# Side-chain swaps in a minibinder for a Thermococcus PIN domain

A glycine just past the end of a helix marked the middle of the binding site, a spot with no side chain between a helical face and a short strand. The target was a PIN domain-containing protein from Thermococcus, and the starting design was a 71-residue minibinder.

Target sequence: MDSSVLLNVIFETELTERAVKLISLAEYPVISETVIDECVYVTLRRKASRKGVRSIYDLKRFLKREEGKALIRESNEDVLSVVASYGMEVVKDPDVFLALSLAERYGLLLHDAKILGSMVENGIRKLVTLDRDFEGIPLIEVIKENKNGE

Starting binder sequence: RRRRSSRSPYLRELGITQEDLALYYFSEMIRRGFSARAIARVYRNSRKLARDLGDREAVRRLERIYRAYLQ

Folding the sequences together gives this model.
């Protein structure tokens, strides 16, 4: 499960129905530690941005205040609520050498290569994502909303 | 570990379903004192999923847990 799907559920965008439908296609949805990390970070950045805290420098200072700590809790709860709502099993990040090799071979940023590596280590072939970066990778089948009967 | 046949999601191999895990998470979030907003969101989404899947028992269990939480 990629963060692009979860973030659209968390923030209730025009893509939320597509995201929920994509999650529903997974008979047993799985999410990696890297995806949770990314979702929490992006959720926190967006919530902070709505409060006028936009740079990473300002964010780090804001997070030391009680209001910032409350925003961390809110962001954590938003991500965990989605994981809980859909009964997602959390899997460990992959061996680092596998992730680095996959990044080089397929032209991926390391966080995407970690998602792929977790899939390889757990025998998962089907990736639910709204992100195009995983297209064309022969190790996986990208599950998209645009397929009939899926 | 084998490439393709390495461990599948471990809870699935133990016979733990998605619905079992969702109920476990819901109960744990209540026990750990998550916000009422978060608990209501999980309840709404989990109940909708269970109903869409036709799992009447999961719906009843979710409703029982949530009703007790509201007490």
């Amino acid at each position: 499960m990629d963060s692009s799907v979860l973030l659209n559920v968390i923030f209730e965008t025009e893509l939320t129905e597509r995201a929920v439908k994509l999650i529903s296609l997974a008979e047993y949805p799985v999410i990696s530690e890297t995806v949770i990390d990314e979702c929490v970070y992006v959720t926190l950045r967006r919530k902070a941005s709505r409060k006028g805290v936009r740079s990473i420098y300002d964010l780090k200072r804001f997070l030391k205040r009680e209001e910032g700590k409350a925003l961390i809790r809110e962001s954590n709860e938003d991500v965990l609520s989605v994981v809980a709502s859909y009964g997602m099993e959390v899997v460990k990040d992959p061996d680092v050498f596998l992730a680095l090799s996959l990044a080089e071979r397929y032209g991926l940023l390391l966080h995407d290569a970690k998602i792929l590596g977790s899939m390889v280590e757990n025998g998962i072939r089907k990736l639910v994502t709204l992100d195009r970066d995983f297209e064309g990778i022969p190790l996986i089948e990208v599950i998209k909303e645009n397929k009939n009967g899926e | 570990r084998r490439r393709r046949s390495s461990r599948s999601p471990y809870l699935r191999e133990l016979g733990i379903t998605q619905e079992d895990l969702a109920l476990y998470y819901f109960s744990e979030m209540i026990r750990r004192g998550f916000s009422a907003r978060a608990i209501a969101r999980v309840y709404r989404n989990s109940r909708k999923l269970a109903r869409d899947l036709g799992d009447r028992e999961a719906v009843r269990r979710l409703e029982r847990i949530y009703r007790a939480y509201l007490q």

Every structure and binding outcome here was computed, with no measurement behind it. All swaps were in the binder, and each candidate was built on the best design so far and compared with it.

## Arg7 to Ile, Pro9 to Asp, Leu21 to Glu

The first candidate had isoleucine in place of Arg7, aspartate in place of Pro9 and glutamate in place of Leu21, and its predicted binding was far weaker than the starting design's. It could not be placed reliably on the target. Arg7 had made no steady contact, but Pro9 had rested on the target's Ile124, and Leu21 on its Gly87 and Glu89. New acids near that glutamate may have been repelled, though no swap was isolated.

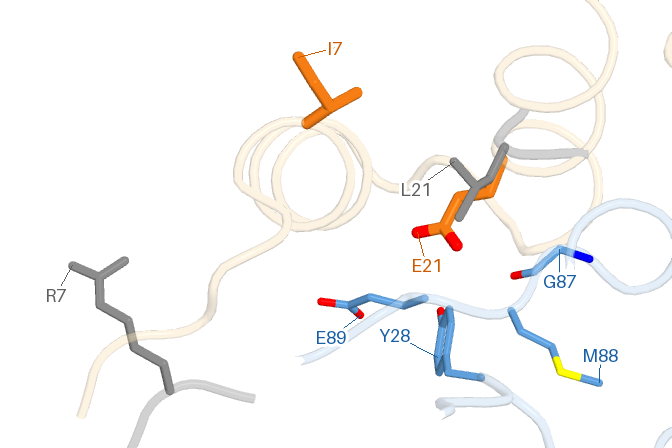
Glu21 and Ile7 with the target's Tyr28, Gly87, Met88 and Glu89, with old side chains gray, new ones orange and target residues blue. The close-ups each come from a single predicted structure, whose polar contacts are dashed; only those that persist from model to model count as bonds in the text.

## Pro9 to Val

The binder bearing valine in place of Pro9 performed like the starting design in the predictions. The loop proline had leaned on the target's Ile124, whereas valine only grazed its Glu89 and Asn122. That particular contact appeared dispensable.

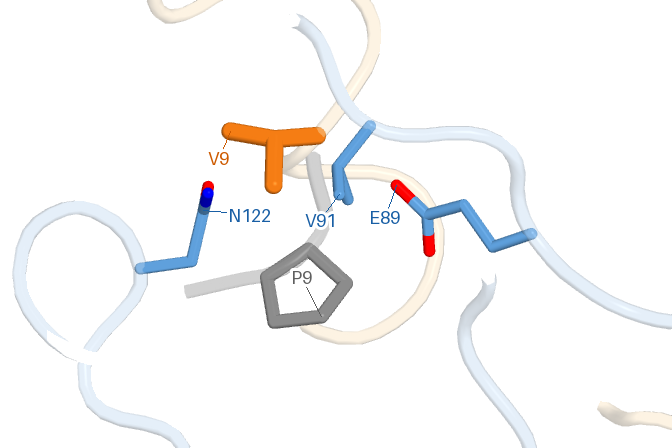
Valine replacing Pro9 near the target's Glu89, Val91 and Asn122, with the old binder laid onto the new pose.

## Tyr25 to Arg

With arginine in place of Tyr25, expected affinity fell sharply, and no dependable pose emerged. From the second helix, the tyrosine had covered the target's Val83, Ala84 and Gly87 and hydrogen-bonded to the backbone of its Met88. A flexible, charged chain was probably a poor substitute for a flat ring on this largely nonpolar patch.

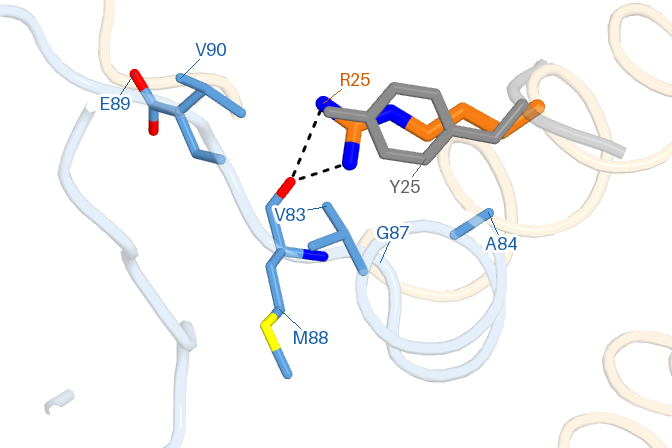
Arginine replacing Tyr25 beside the target's Val83, Ala84, Gly87 and Met88.

## Ile16 to Leu, Tyr25 to Phe

For leucine in place of Ile16 and phenylalanine in place of Tyr25, computed binding was weaker than the starting design's, and the pose was uncertain. Ile16, in a loop, had only brushed the target's Tyr28. Phenylalanine kept the ring but lacked the hydroxyl for bonding to the target's Met88 backbone, a plausible cause that the paired swap left unproven.

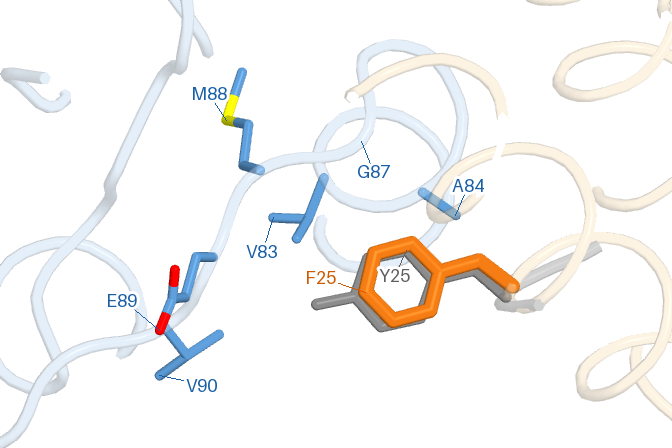
Phenylalanine replacing Tyr25 beside the target's Val83, Ala84, Gly87 and Met88.

## Leu21 to Met

The candidate with methionine in place of Leu21 was predicted to match the starting design. Methionine kept the contact with the target's Gly87 but not its Glu89, and the binder's Gly33 lost a backbone hydrogen bond to the target's Arg73. Another nonpolar chain of similar size seemed sufficient here.

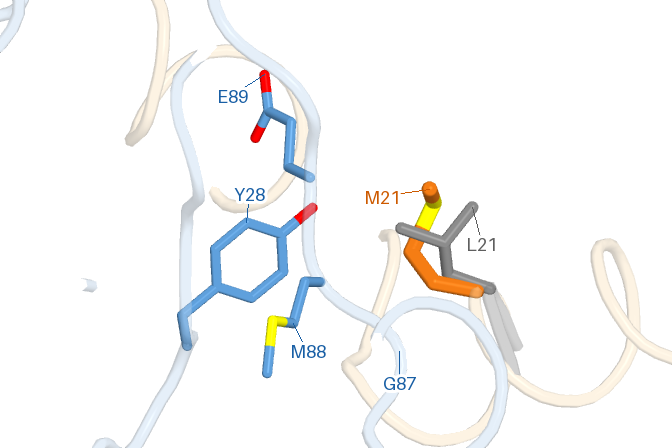
Methionine replacing Leu21 near the target's Gly87, Met88 and Glu89.

## Ser8 to Gly, Met29 to Leu

With glycine in place of Ser8 and leucine in place of Met29, predicted affinity rose, and both swaps were carried forward. Position 8 barely reached the target's Asn122 either way. Met29 had skimmed the target's Ser81 and Ala84, whereas leucine settled against Ala84, a nonpolar fit that may have helped. The binder's Arg41 also traded a hydrogen bond to the target's Val9 backbone for one to its Ser81, and the binder's Ala38 left the target's Glu77.

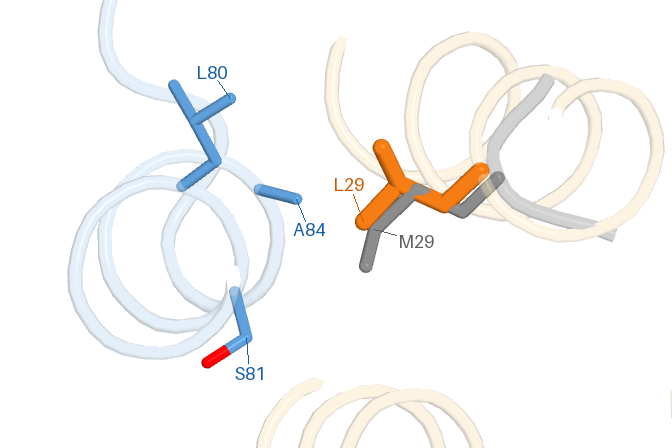
Leucine replacing Met29 near the target's Leu80, Ser81 and Ala84.

## Tyr25 to Val, Phe34 to Tyr, Arg41 to Asn

For valine in place of Tyr25, tyrosine in place of Phe34 and asparagine in place of Arg41, modelled binding was far weaker than that of the best design so far. No trustworthy pose was found. Phe34 had lain against the target's Glu77 and Leu80, while Arg41 had formed a salt bridge with its Asp78 and hydrogen bonds to its Ser81 and Ile10 backbone. Asparagine lacked that reach and charge, and valine lacked Tyr25's ring and hydroxyl, so several losses may have combined.

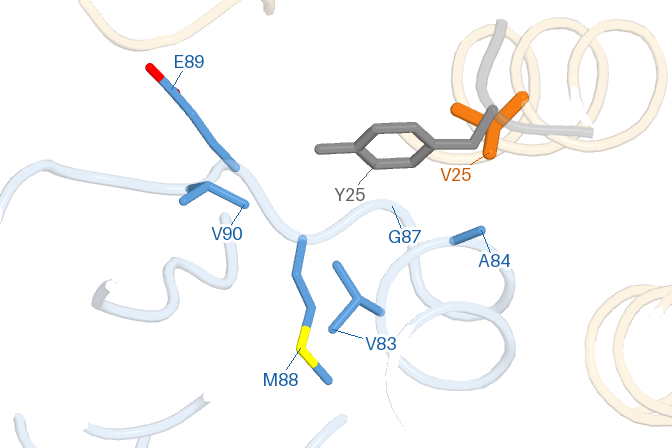
Valine replacing Tyr25 beside the target's Val83, Ala84, Gly87 and Met88.

## Ala22 to Pro

The binder bearing proline in place of Ala22 fell far behind in predicted binding. Alanine had lightly touched the target's Ala84, Ser85 and Gly87. Proline sat against that glycine, and a few contacts appeared elsewhere, but the binder's Pro9 left the target's Val30 and its Leu11 lost both packing and a backbone hydrogen bond to the target's Glu89. Proline has no backbone NH and may have distorted the second helix.

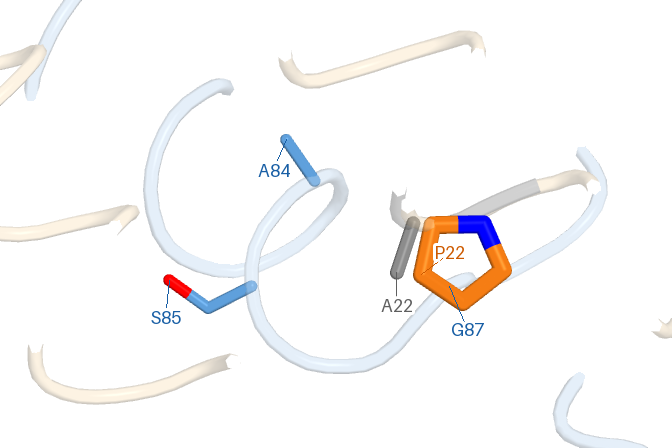
Proline replacing Ala22 near the target's Ala84, Ser85 and Gly87.

## Arg7 to His, Arg12 to Leu, Ile16 to Met

With histidine in place of Arg7, leucine in place of Arg12 and methionine in place of Ile16, expected affinity increased, and all three were kept. Leu12, in the first helix, retained arginine's packing and backbone hydrogen bond with the target's Tyr28 and added a backbone bond to its Glu89. Met16 lost isoleucine's backbone bond to that tyrosine, and position 7 still just brushed the target's Asn122 and Gly123. The gain could not be assigned to one swap.

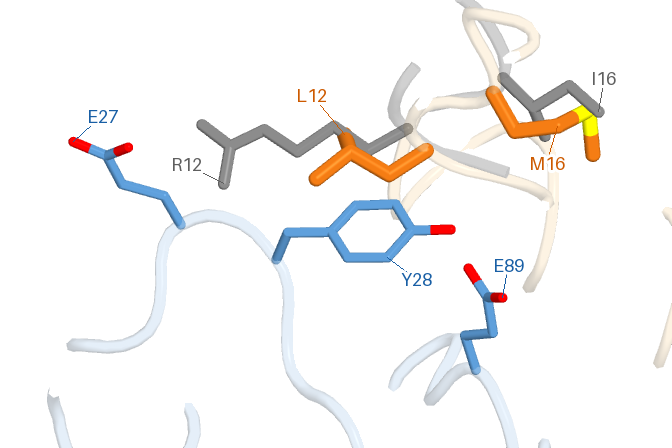
Leucine replacing Arg12 and methionine replacing Ile16 near the target's Glu27, Tyr28 and Glu89.

## His7 to Met, Leu12 to Arg

For methionine in place of His7 and arginine in place of Leu12, predicted binding was weaker than that of the best design so far. Met7 lost histidine's faint contacts. Arg12 held on to the target's Tyr28 but lacked the backbone bond to its Glu89. These small changes did not clearly explain the decline.

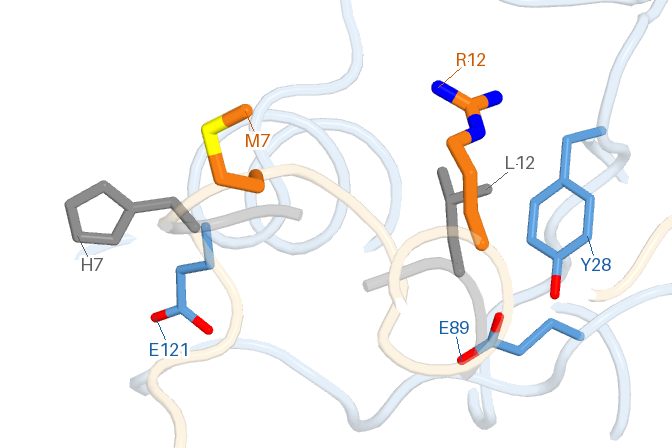
Arginine replacing Leu12 and methionine replacing His7, with the target's Tyr28, Glu89 and Glu121.

## Phe34 to Asn, Ser35 to Asp, Arg37 to Glu

The binder bearing asparagine in place of Phe34, aspartate in place of Ser35 and glutamate in place of Arg37 did far worse in the predictions, with no reliable pose. Phe34 had covered the target's Glu77 and Leu80, and Ser35 had hydrogen-bonded to that glutamate through both backbone and side chain. Arg37, though close to the target's like-charged Lys47, had formed a salt bridge with its Asp78. Bringing two acids to this acidic patch while removing a ring probably worked against binding.

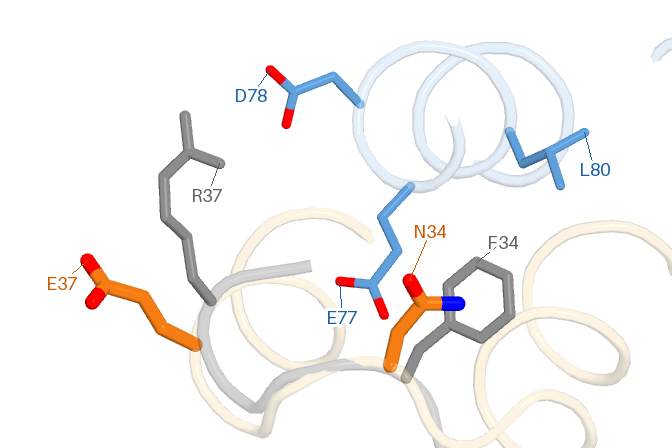
Asparagine replacing Phe34 and glutamate replacing Arg37 near the target's Glu77, Asp78 and Leu80, with the variant laid onto the earlier design's pose.

## Arg41 to Pro, Leu49 to Val

With proline in place of Arg41 and valine in place of Leu49, computed affinity dropped steeply, and the pose was unresolved. Proline could supply neither arginine's salt bridge nor its hydrogen bonds, and valine offered less reach than the leucine that had met the target's Tyr86. Both are also poorer helix formers, so the third helix itself may have suffered.

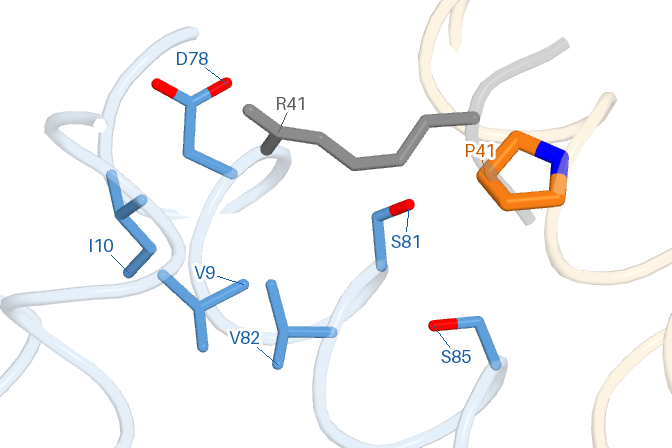
Proline replacing Arg41 near the target's Val9, Ile10, Asp78 and Ser81.

## Gly8 to Asn, Leu12 to His, Phe34 to Asn

For asparagine in place of Gly8, histidine in place of Leu12 and asparagine in place of Phe34, predicted binding was far weaker. Position 8 remained marginal, and His12 lost leucine's hold on the target's Tyr28 and Glu89. Asn34 touched and hydrogen-bonded to the target's Glu77 but left its Leu80. The binder's Tyr10, Tyr25 and Leu29 also shed contacts, suggesting a widespread loosening that one new hydrogen bond could not offset.

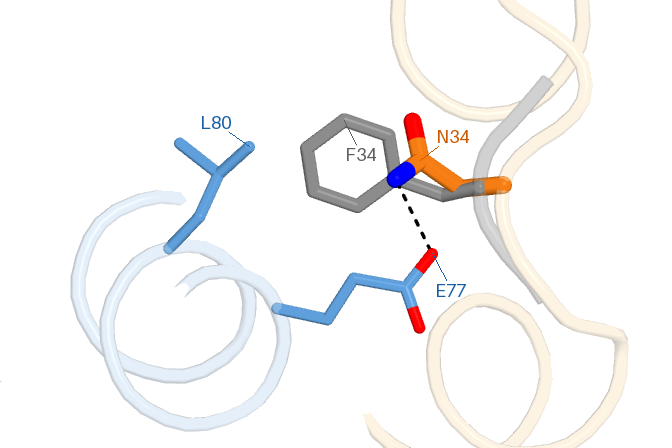
Asparagine replacing Phe34 beside the target's Glu77 and Leu80.

## Ala50 to Phe

The binder bearing phenylalanine in place of Ala50 outperformed the best design so far in predicted binding, and the swap was carried forward. Neither residue at this third-helix position made steady contact with the target. The binder's Tyr25 gained packing on the target's Val83, while its Arg41 lost the bond to the target's Ser81. Any benefit was presumably indirect, perhaps through the binder's own packing.

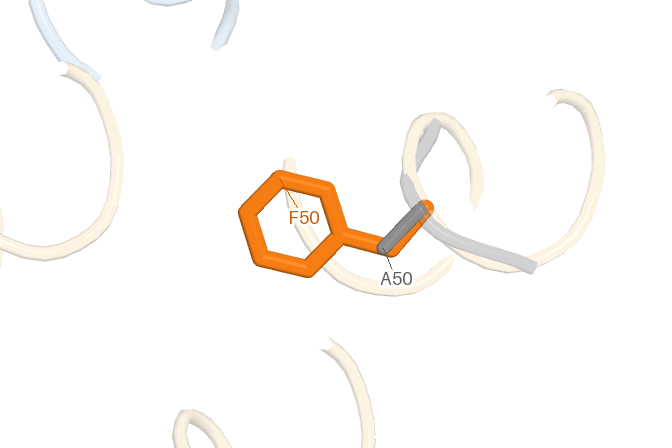
Phenylalanine replacing Ala50, with no target residue close enough to be drawn.

## Leu12 to Arg

With arginine in place of Leu12 as the only swap, expected affinity stayed about level, and leucine was retained. Arginine packed against the target's Tyr28 and kept both backbone bonds, to that tyrosine and to the target's Glu89. Either side chain seemed to serve, which cautioned against crediting leucine alone for the earlier gain.

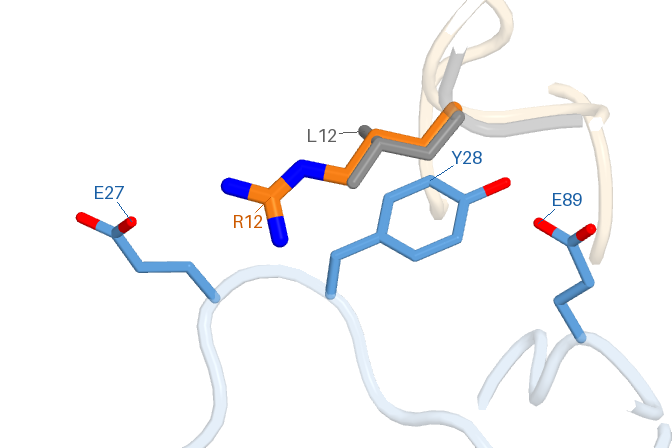
Arginine replacing Leu12 near the target's Glu27, Tyr28 and Glu89.

## Leu12 to Arg, Ser46 to Ala

For arginine in place of Leu12 and alanine in place of Ser46, modelled binding was on par with that of the best design so far, which stood. Arg12 kept its contacts with the target's Tyr28 but not the bond to its Glu89. Ala46 exchanged serine's hydrogen bond to the target's Ser85 backbone for simple packing, and the binder's Arg41 regained its bond to the target's Ser81. Neither lost bond appeared essential.

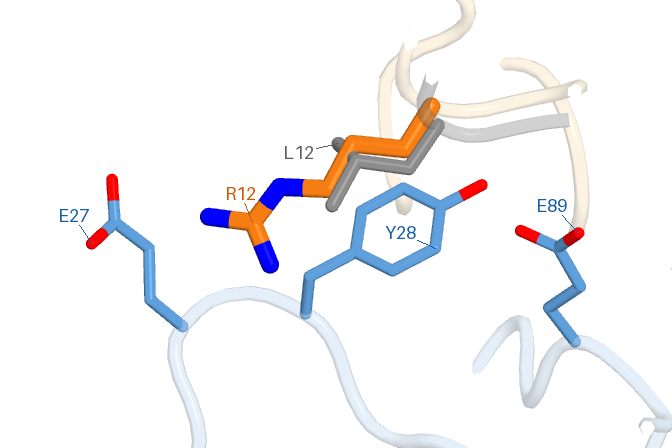
Arginine replacing Leu12 beside the target's Glu27, Tyr28 and Glu89.

## Leu21 to Ser, Phe34 to Tyr, Arg41 to Gln

The binder bearing serine in place of Leu21, tyrosine in place of Phe34 and glutamine in place of Arg41 underperformed in the predictions. Ser21 touched the target's Gly87 and bonded to its backbone but left the target's Glu89, while Tyr34 kept phenylalanine's contacts. Arg41 had packed on the target's Ile10 and bonded to the Val9 and Ile10 backbone, whereas glutamine merely grazed the target's Ser81 and Ser85. That lost reach was a plausible contributor.

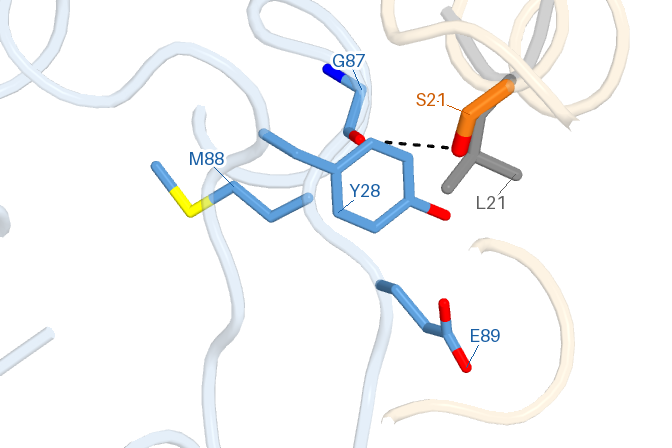
Serine replacing Leu21 near the target's Gly87, Met88 and Glu89.

## Arg3 to Tyr, Phe34 to Trp, Val42 to Ile

With tyrosine in place of Arg3, tryptophan in place of Phe34 and isoleucine in place of Val42, predicted affinity decreased. Tyr3 lost arginine's hydrogen bond to the target's Asn122. Trp34 still met the target's Glu77 and Leu80, and Ile42 its Ser81 and Ala84, but the binder's Tyr25 and Leu29 came off the target's Val83 and Ala84, respectively. The extra bulk may have pushed the second helix away.

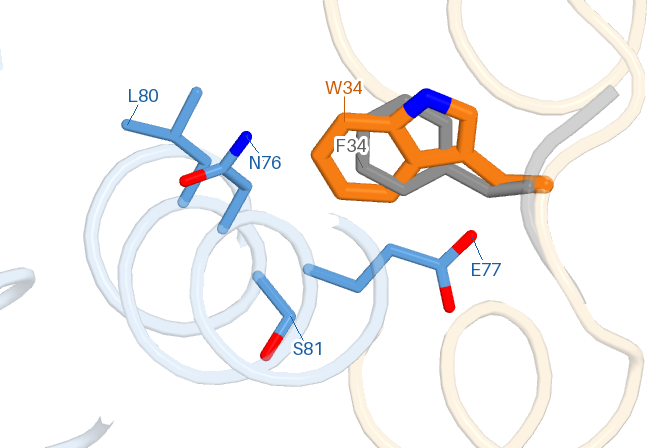
Tryptophan replacing Phe34 near the target's Asn76, Glu77, Leu80 and Ser81.

## The best design overall

The candidate that introduced Phe50 finished best, also carrying His7, Gly8, Leu12, Met16 and Leu29. Its predicted binding was far stronger than the starting design's, and its interface was modelled with confidence.

Final binder sequence: RRRRSSHGPYLLELGMTQEDLALYYFSELIRRGFSARAIARVYRNSRKLFRDLGDREAVRRLERIYRAYLQ

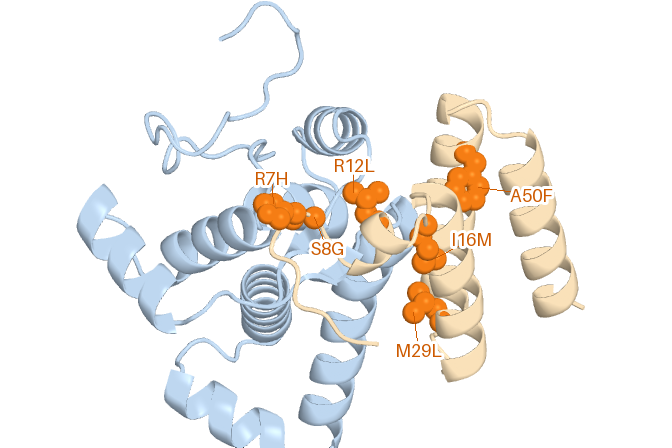
The whole final complex, with the target pale blue, the binder pale orange and side chains that differ from the start as orange spheres.

## What the predictions favored

At the center, the predictions favored tyrosine at binder position 25, with its ring over the target's Val83, Ala84, Gly87 and Met88 and a hydrogen bond to the Met88 backbone. Nonpolar neighbors suited it: leucine or methionine at 21, leucine at 29 and valine at 42. Binder residues 10 to 12 held the target's Glu89 and Tyr28 largely through backbone bonds, with leucine or arginine acceptable at 12.

Along the target's helix, the best design used Phe34 against Leu80, Ser35 to bond with Glu77, and Arg37 to pair with Glu74 and Asp78. Its long Arg41 reached the target's Val9 and Ile10 backbone, and its Gln18, Asn45 and Leu49 met the target's Tyr86. Phenylalanine was favored over alanine at binder position 50, despite making no steady contact.

The predictions disfavored replacing Tyr25, shortening Arg41, putting proline in the second or third helix, adding acids near the target's acidic residues, and enlarging positions 34 and 42 together. Only arginine at 25 and proline at 22 were shown to lower predicted binding on their own, so the other cautions remained inferences from combined swaps.